User: The target is glutaredoxin from a Deltaproteobacteria bacterium.

Target sequence: MSIFRRLFASRPSGPPEDPQDLARRLGVPAPDRRRKLVLYKFDSCPYCRRVLRTLDELAVEVDLRDTLQDRHHGTALFELTGRTQVPCLVIDGTPLFESSDIVDWLRSYAAHARAA

Starting minibinder: QTEEEIREFFRRNPFAKEELSHYLLKRSPRYRRMYDEEFRKIEGLGSSEAFFDMLFRVTLRYFLEQ

A model of the two together, with the target as the first chain:
Amino acid sequence: MSIFRRLFASRPSGPPEDPQDLARRLGVPAPDRRRKLVLYKFDSCPYCRRVLRTLDELAVEVDLRDTLQDRHHGTALFELTGRTQVPCLVIDGTPLFESSDIVDWLRSYAAHARAA
Amino acid sequence: QTEEEIREFFRRNPFAKEELSHYLLKRSPRYRRMYDEEFRKIEGLGSSEAFFDMLFRVTLRYFLEQ
Repeated sequence: MSIFRRLFASRPSGPPEDPQDLARRLGVPAPDRRRKLVLYKFDSCPYCRRVLRTLDELAVEVDLRDTLQDRHHGTALFELTGRTQVPCLVIDGTPLFESSDIVDWLRSYAAHARAA
Repeated sequence: QTEEEIREFFRRNPFAKEELSHYLLKRSPRYRRMYDEEFRKIEGLGSSEAFFDMLFRVTLRYFLEQ
């Protein structure tokens, strides 16, 4: 089994978290339909693939910025965060790292904020 | 190349580890083996930070052992 298949196949999730509880836990703006969402990523990163798969499954639209295919996006991420680490979901200008936290945020958004 | 020279290159080029890894995974079976070996050690953590630390370590080691 390839490394990527293991990562894509396996993450059990609980029910989508309440937006305010999630915001408090992660220290980011709460899921809300008015948020401006940017995802910095590159396709060969296994954790980026997890987030991209989640976006597709949830039918959530986000401004996708590939940091390896476009140097301007890599520079923007580095200037904002001091890091090259992806995936990074930027929520109204606030960066959120780690694919599991990003997935939790997106699931809450899809369940509670988008439909509201 | 000395280790310090390689580390200085990575400092000047913050995306070097990602770009070199992308290239080398396609072209170097030795790099692929090193990468797979190290990724197994950290994959259970589910941590992007650990993954990027691993990319740096594996890529640095690859060039030091050339």

Expert: Every structure here is predicted, and each verdict on binding is computed from the modelled interface rather than measured.

User: Binder F52, in helix 4, packs against target F42, C45, Q85 and V86. What does F52Y do?

Expert: It is predicted to impair binding severely, and no reliable pose emerges. The added hydroxyl probably lacks room or a polar partner here.

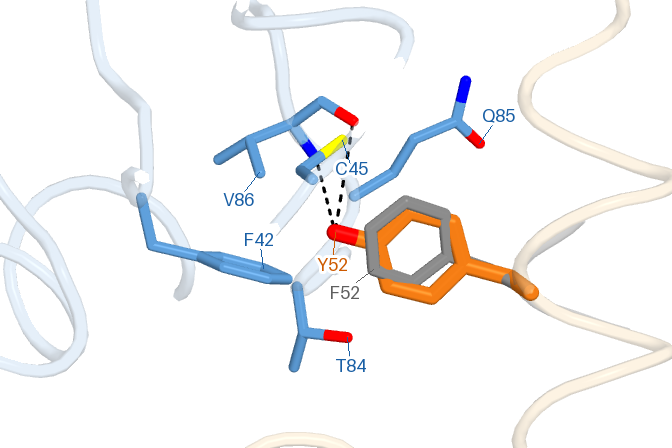
F52Y beside target F42, C45, Q85 and V86, with the old side chain gray, the new one orange and target residues blue. These views use one predicted model apiece and draw its polar contacts as dashes; the text counts only contacts that most of the models share.

User: Binder E43, in helix 3, forms a salt bridge with target R6. What about E43Y?

Expert: This is predicted to be highly damaging. The binder docks differently, with Y43 against target R71, G74 and T84 and hydrogen-bonded to the G74 backbone. The ring may favor a competing, poorer arrangement.

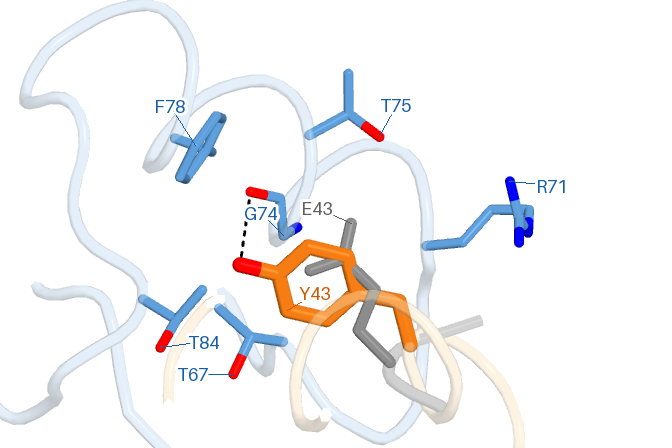
E43Y near target R71, G74 and T84, with the old binder laid onto the new pose.

User: In the same helix, F39 rests on target I3, L7 and P46. How does F39N fare?

Expert: It is predicted to be neutral and is not kept. N39 has no lasting target contact, while binder S48 gains packing on target Y47 and a hydrogen bond to Q85. The ring's hydrophobic contacts seem dispensable.

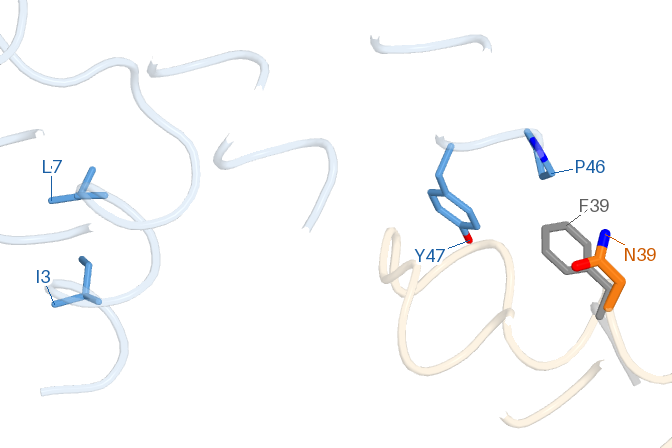
F39N with target I3, L7, P46 and Y47.

User: Binder F15, in helix 2, lies against target G74 and T84, and loop residue G46 grazes target Y47 and E98. What if F15T and G46F are combined?

Expert: The pair is predicted to destabilize the complex greatly, leaving its geometry uncertain. Lost aromatic packing or a crowded loop could each be responsible.

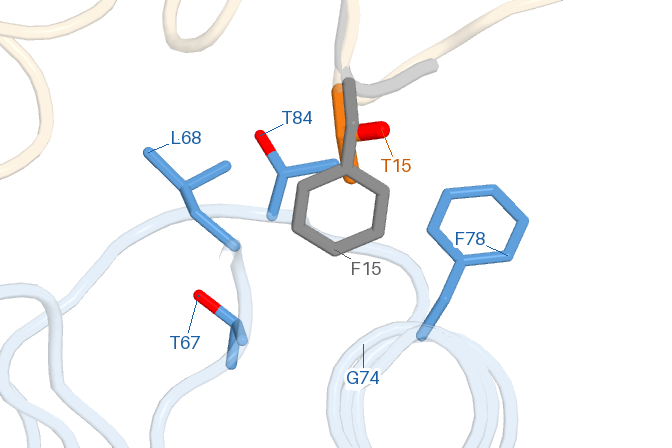
F15T near target G74, F78 and T84, with the mutant laid onto the earlier design's pose.

User: Next are E43G, at the residue paired with target R6, and F51Y, where helix 4 meets target C45, P46 and Y47.

Expert: Together they are predicted to weaken binding. Y51 keeps the ring's contacts, but G43 only brushes target Y47. Binder E19 gains a salt bridge to target R71, and E49 loses its backbone hydrogen bond to target E98. Glycine may loosen helix 3, though neither substitution is isolated.

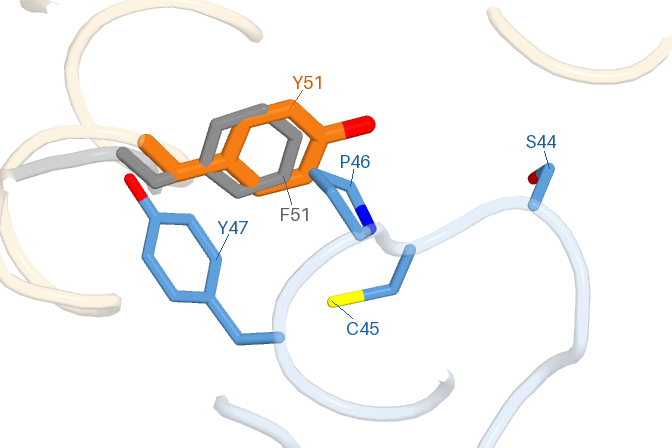
F51Y with target S44, C45, P46 and Y47.

User: Binder E49, in helix 4, makes that backbone bond while its charge sits near target E98. What happens with E49R?

Expert: Binding is predicted to improve, making this the best design so far. The backbone bond stays, and binder S48 now packs on target Y47 and hydrogen-bonds to Q85 instead of packing against it. Relief of repulsion with E98 likely helps, although R49 lies near the positive target R83.

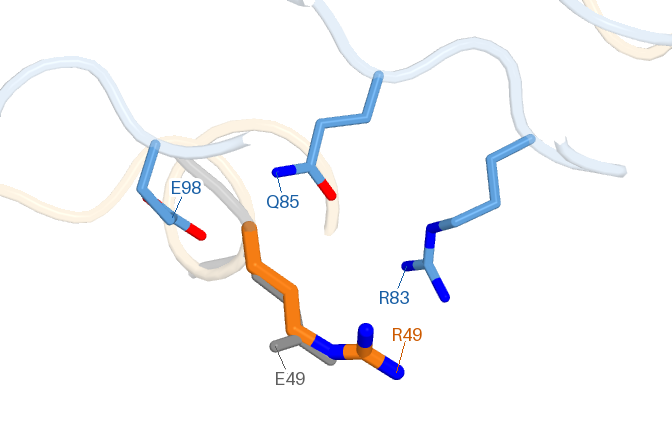
E49R with target R83, Q85 and E98.

User: Building on E49R, what about E18P? This helix 2 glutamate touches target F42 and L68 and hydrogen-bonds to T84.

Expert: It is predicted to be strongly deleterious, with no trustworthy binding mode. Proline cannot make the side-chain hydrogen bond and probably distorts the helix.

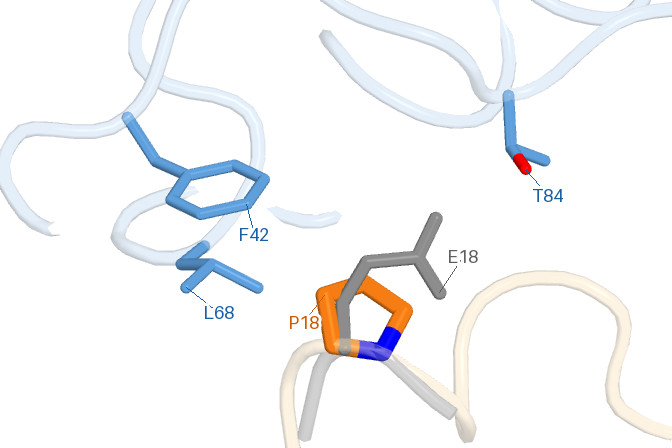
E18P with target F42, L68 and T84.

User: Binder I42, in helix 3, only skims target Y47. And I42V?

Expert: The mutant is predicted to impair binding. Valine skims Y47 too, so the contacts offer no explanation. Its lower helix propensity might matter.

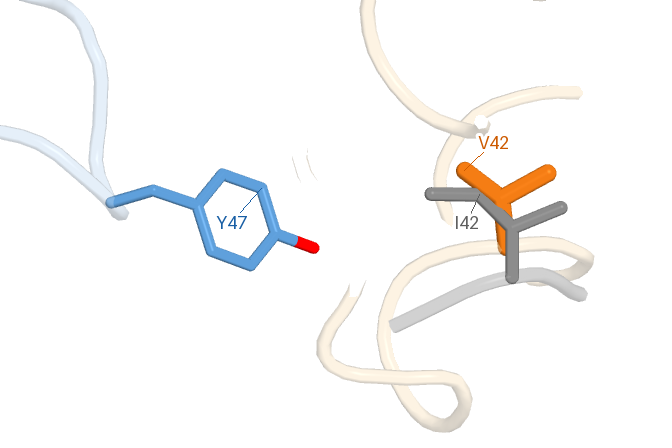
I42V with target Y47.

User: With R49 present, binder F52 packs against target F42, Q85 and V86. How does F52Y do in this setting?

Expert: It is again predicted to be very damaging, and the binder cannot be placed reliably. This reinforces the inference that the site disfavors a hydroxyl on the ring.

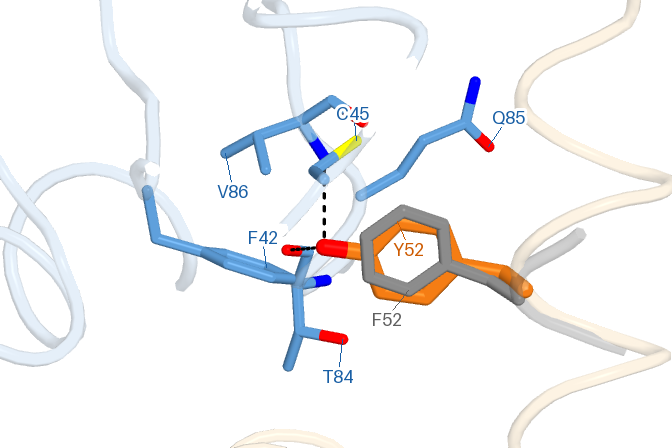
F52Y with target F42, Q85 and V86.

User: What about F15A, at the ring lying on target G74 and T84?

Expert: Alanine is predicted to destabilize the complex. It hardly reaches T84, binder E18 loses target L68, and binder S48 trades its Y47 contact and Q85 hydrogen bond for packing on Q85. The large ring probably helps seat helix 2.

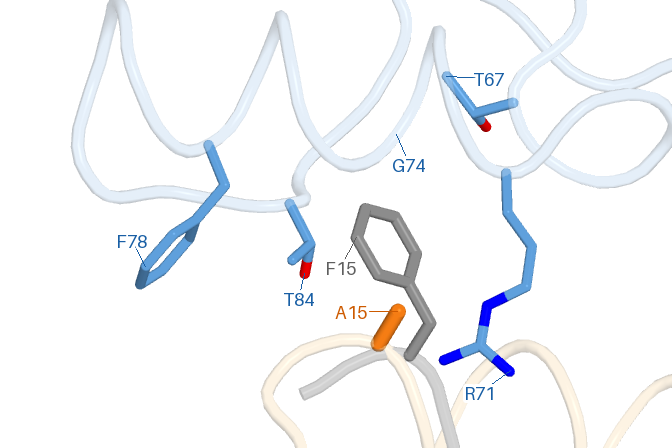
F15A with target G74, F78 and T84.

User: Binder E18 contacts target F42, L68 and T84, while E43 now only grazes target Y47. What do E18I and E43R do together?

Expert: They are predicted to be tolerated, without a gain, and are not kept. I18 retains only F42, and R43 still grazes Y47. Binder F15 adds packing on target F78, and F52 on target C45, perhaps offsetting the lost hydrogen bond to T84.

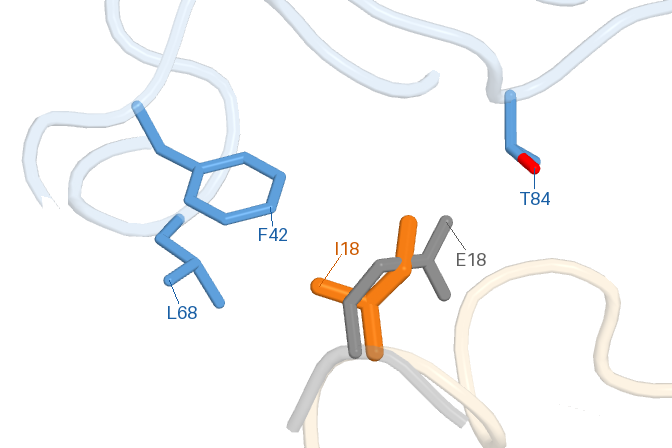
E18I with target F42, L68 and T84.

User: Binder F51 covers target C45, P46 and Y47. How about F51I?

Expert: This is predicted to weaken binding sharply, and no dependable complex is modelled. Isoleucine is hydrophobic, but its branched shape probably cannot replace a flat ring against this surface.

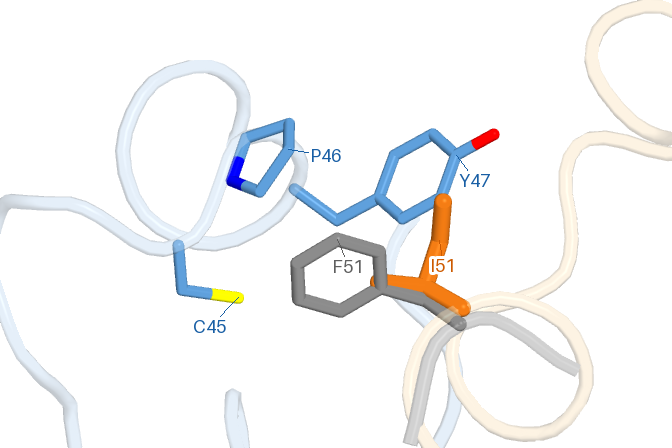
F51I with target C45, P46 and Y47.

User: Suppose F51Y, at that same patch, is paired with E18D, at the residue contacting target F42, L68 and T84.

Expert: The combination is predicted to be beneficial and becomes the best design so far. D18 keeps F42 and the hydrogen bond to T84, but not L68. Y51 preserves the ring's packing and hydrogen-bonds to the backbone of target S44, and binder H22 also bonds to S44. These polar contacts may explain the gain, but neither substitution can take sole credit, and F51Y was also in a mutant that fared worse.

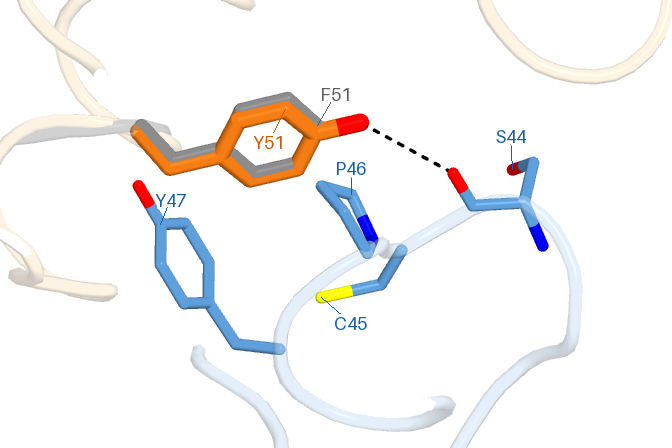
F51Y with target S44, C45, P46 and Y47.

User: The design now carries E18D, E49R and F51Y. Binder K17, in helix 2, hydrogen-bonds to target T84. What does K17H do?

Expert: A major destabilization of the complex is predicted, with no credible pose. Histidine is shorter and mostly uncharged, so it may be unable to reproduce lysine's bond.

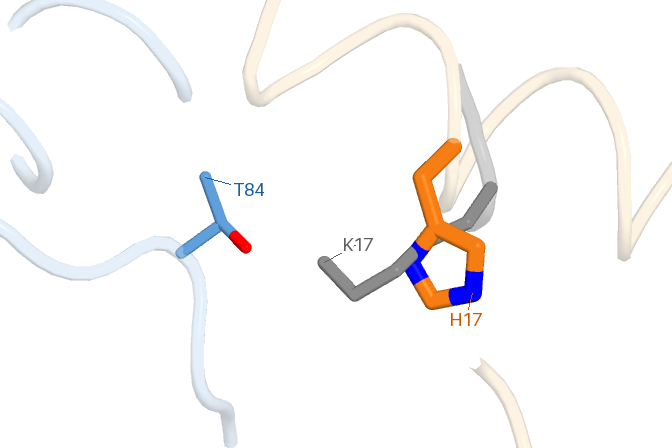
K17H with target T84.

User: Binder R49 sits near target R83, packs on Q85 and bonds through its backbone to E98. What about R49N?

Expert: Asparagine is predicted to be deleterious. It makes only glancing contact with Q85 and E98, and a salt bridge from binder E19 to target R71 disappears. Arginine's length or positive charge therefore seems useful in itself.

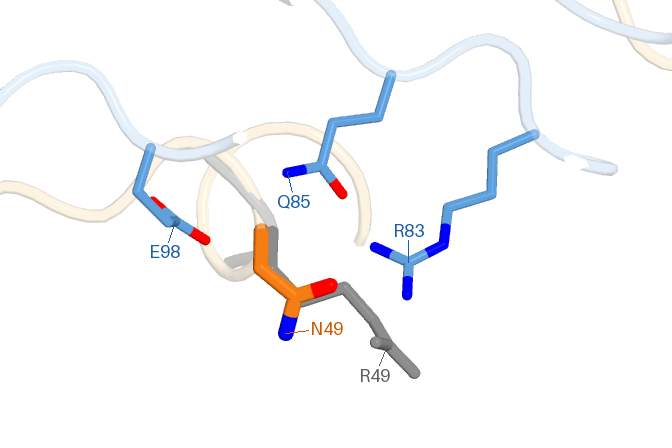
R49N with target R83, Q85 and E98.

User: And E43S, where the binder's glutamate just brushes target Y47?

Expert: That is predicted to be neutral and is not adopted. Serine lightly touches target I3 and Y47, and binder E19 loses its bridge to target R71. Neither that bridge nor the glutamate at 43 appears essential.

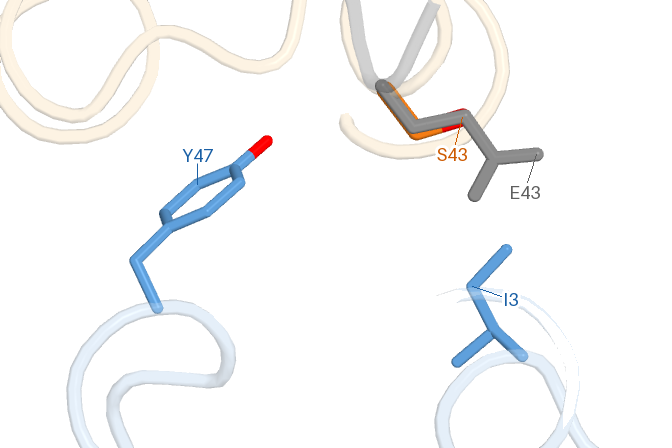
E43S with target I3 and Y47.

User: Binder T59, in helix 4, has no persistent contact with the target. What happens with T59G?

Expert: It is predicted to strengthen binding, giving a new best design so far. G59 makes no steady contact either. Binder D18 picks up target L68, F39 shifts from target Y47 to I3, and the E19 bridge to target R71 is lost. The effect is presumably indirect, and the contacts do not clearly account for it.

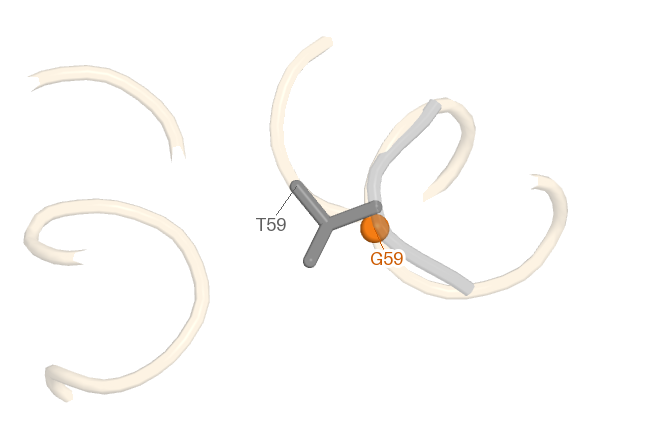
T59G, with no target residue close enough to be drawn.

User: With G59 kept, what about K17E and Y51R? Binder K17 bonds to target T84, and Y51 packs on target C45, P46 and Y47.

Expert: Together they are predicted to impair binding drastically, leaving the binder's placement unresolved. Reversing the charge at 17 and removing the ring at 51 are both plausible causes, since each position has already proved sensitive in the predictions.

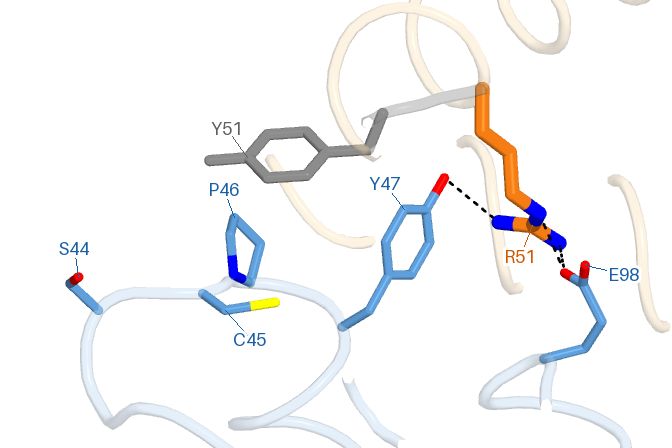
Y51R with target C45, P46, Y47 and E98.

User: Which design is best overall, and what does this target want from a binder?

Expert: The best carries E18D, E49R, F51Y and T59G. It is predicted to bind far better than the starting design, with a confidently modelled interface.

Final sequence: QTEEEIREFFRRNPFAKDELSHYLLKRSPRYRRMYDEEFRKIEGLGSSRAYFDMLFRVGLRYFLEQ

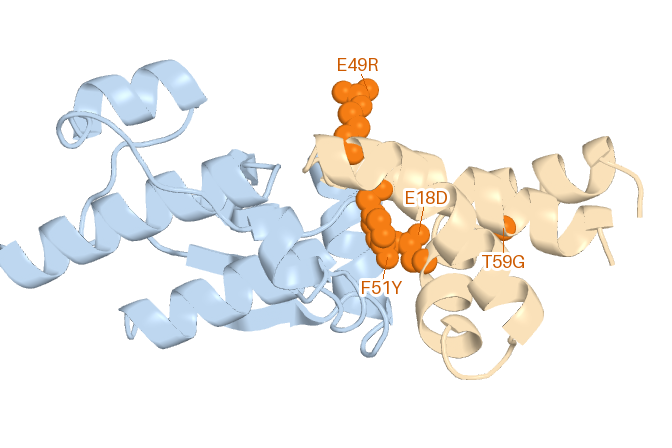
The whole final complex, with the target pale blue, the binder pale orange and side chains that differ from the start as orange spheres.

The predictions favor an interface carried by binder helices 2 and 4. In helix 4, they favor phenylalanine at 52 against target F42, Q85 and V86, and an aromatic ring at 51 over target C45, P46 and Y47. Tyrosine fits at 51, although its hydrogen bond to target S44 does not persist in the final model. Near target E98, arginine at 49 is preferred to glutamate or asparagine, with neighboring S48 supplying hydrogen bonds to target Q85 and E98.

In helix 2, they favor a large ring at 15 against target G74, F78 and T84, and lysine at 17 bonding to T84. Aspartate at 18 also bonds to T84, though isoleucine is tolerated there alongside E43R. Binder positions 39 and 43 accept small polar residues, while isoleucine is preferred to valine at 42 and glycine to threonine at 59, for unclear reasons.

The substitutions to avoid, according to the predictions, are tyrosine at 52 or 43, proline at 18, histidine at 17, and any that remove the ring at 15 or 51.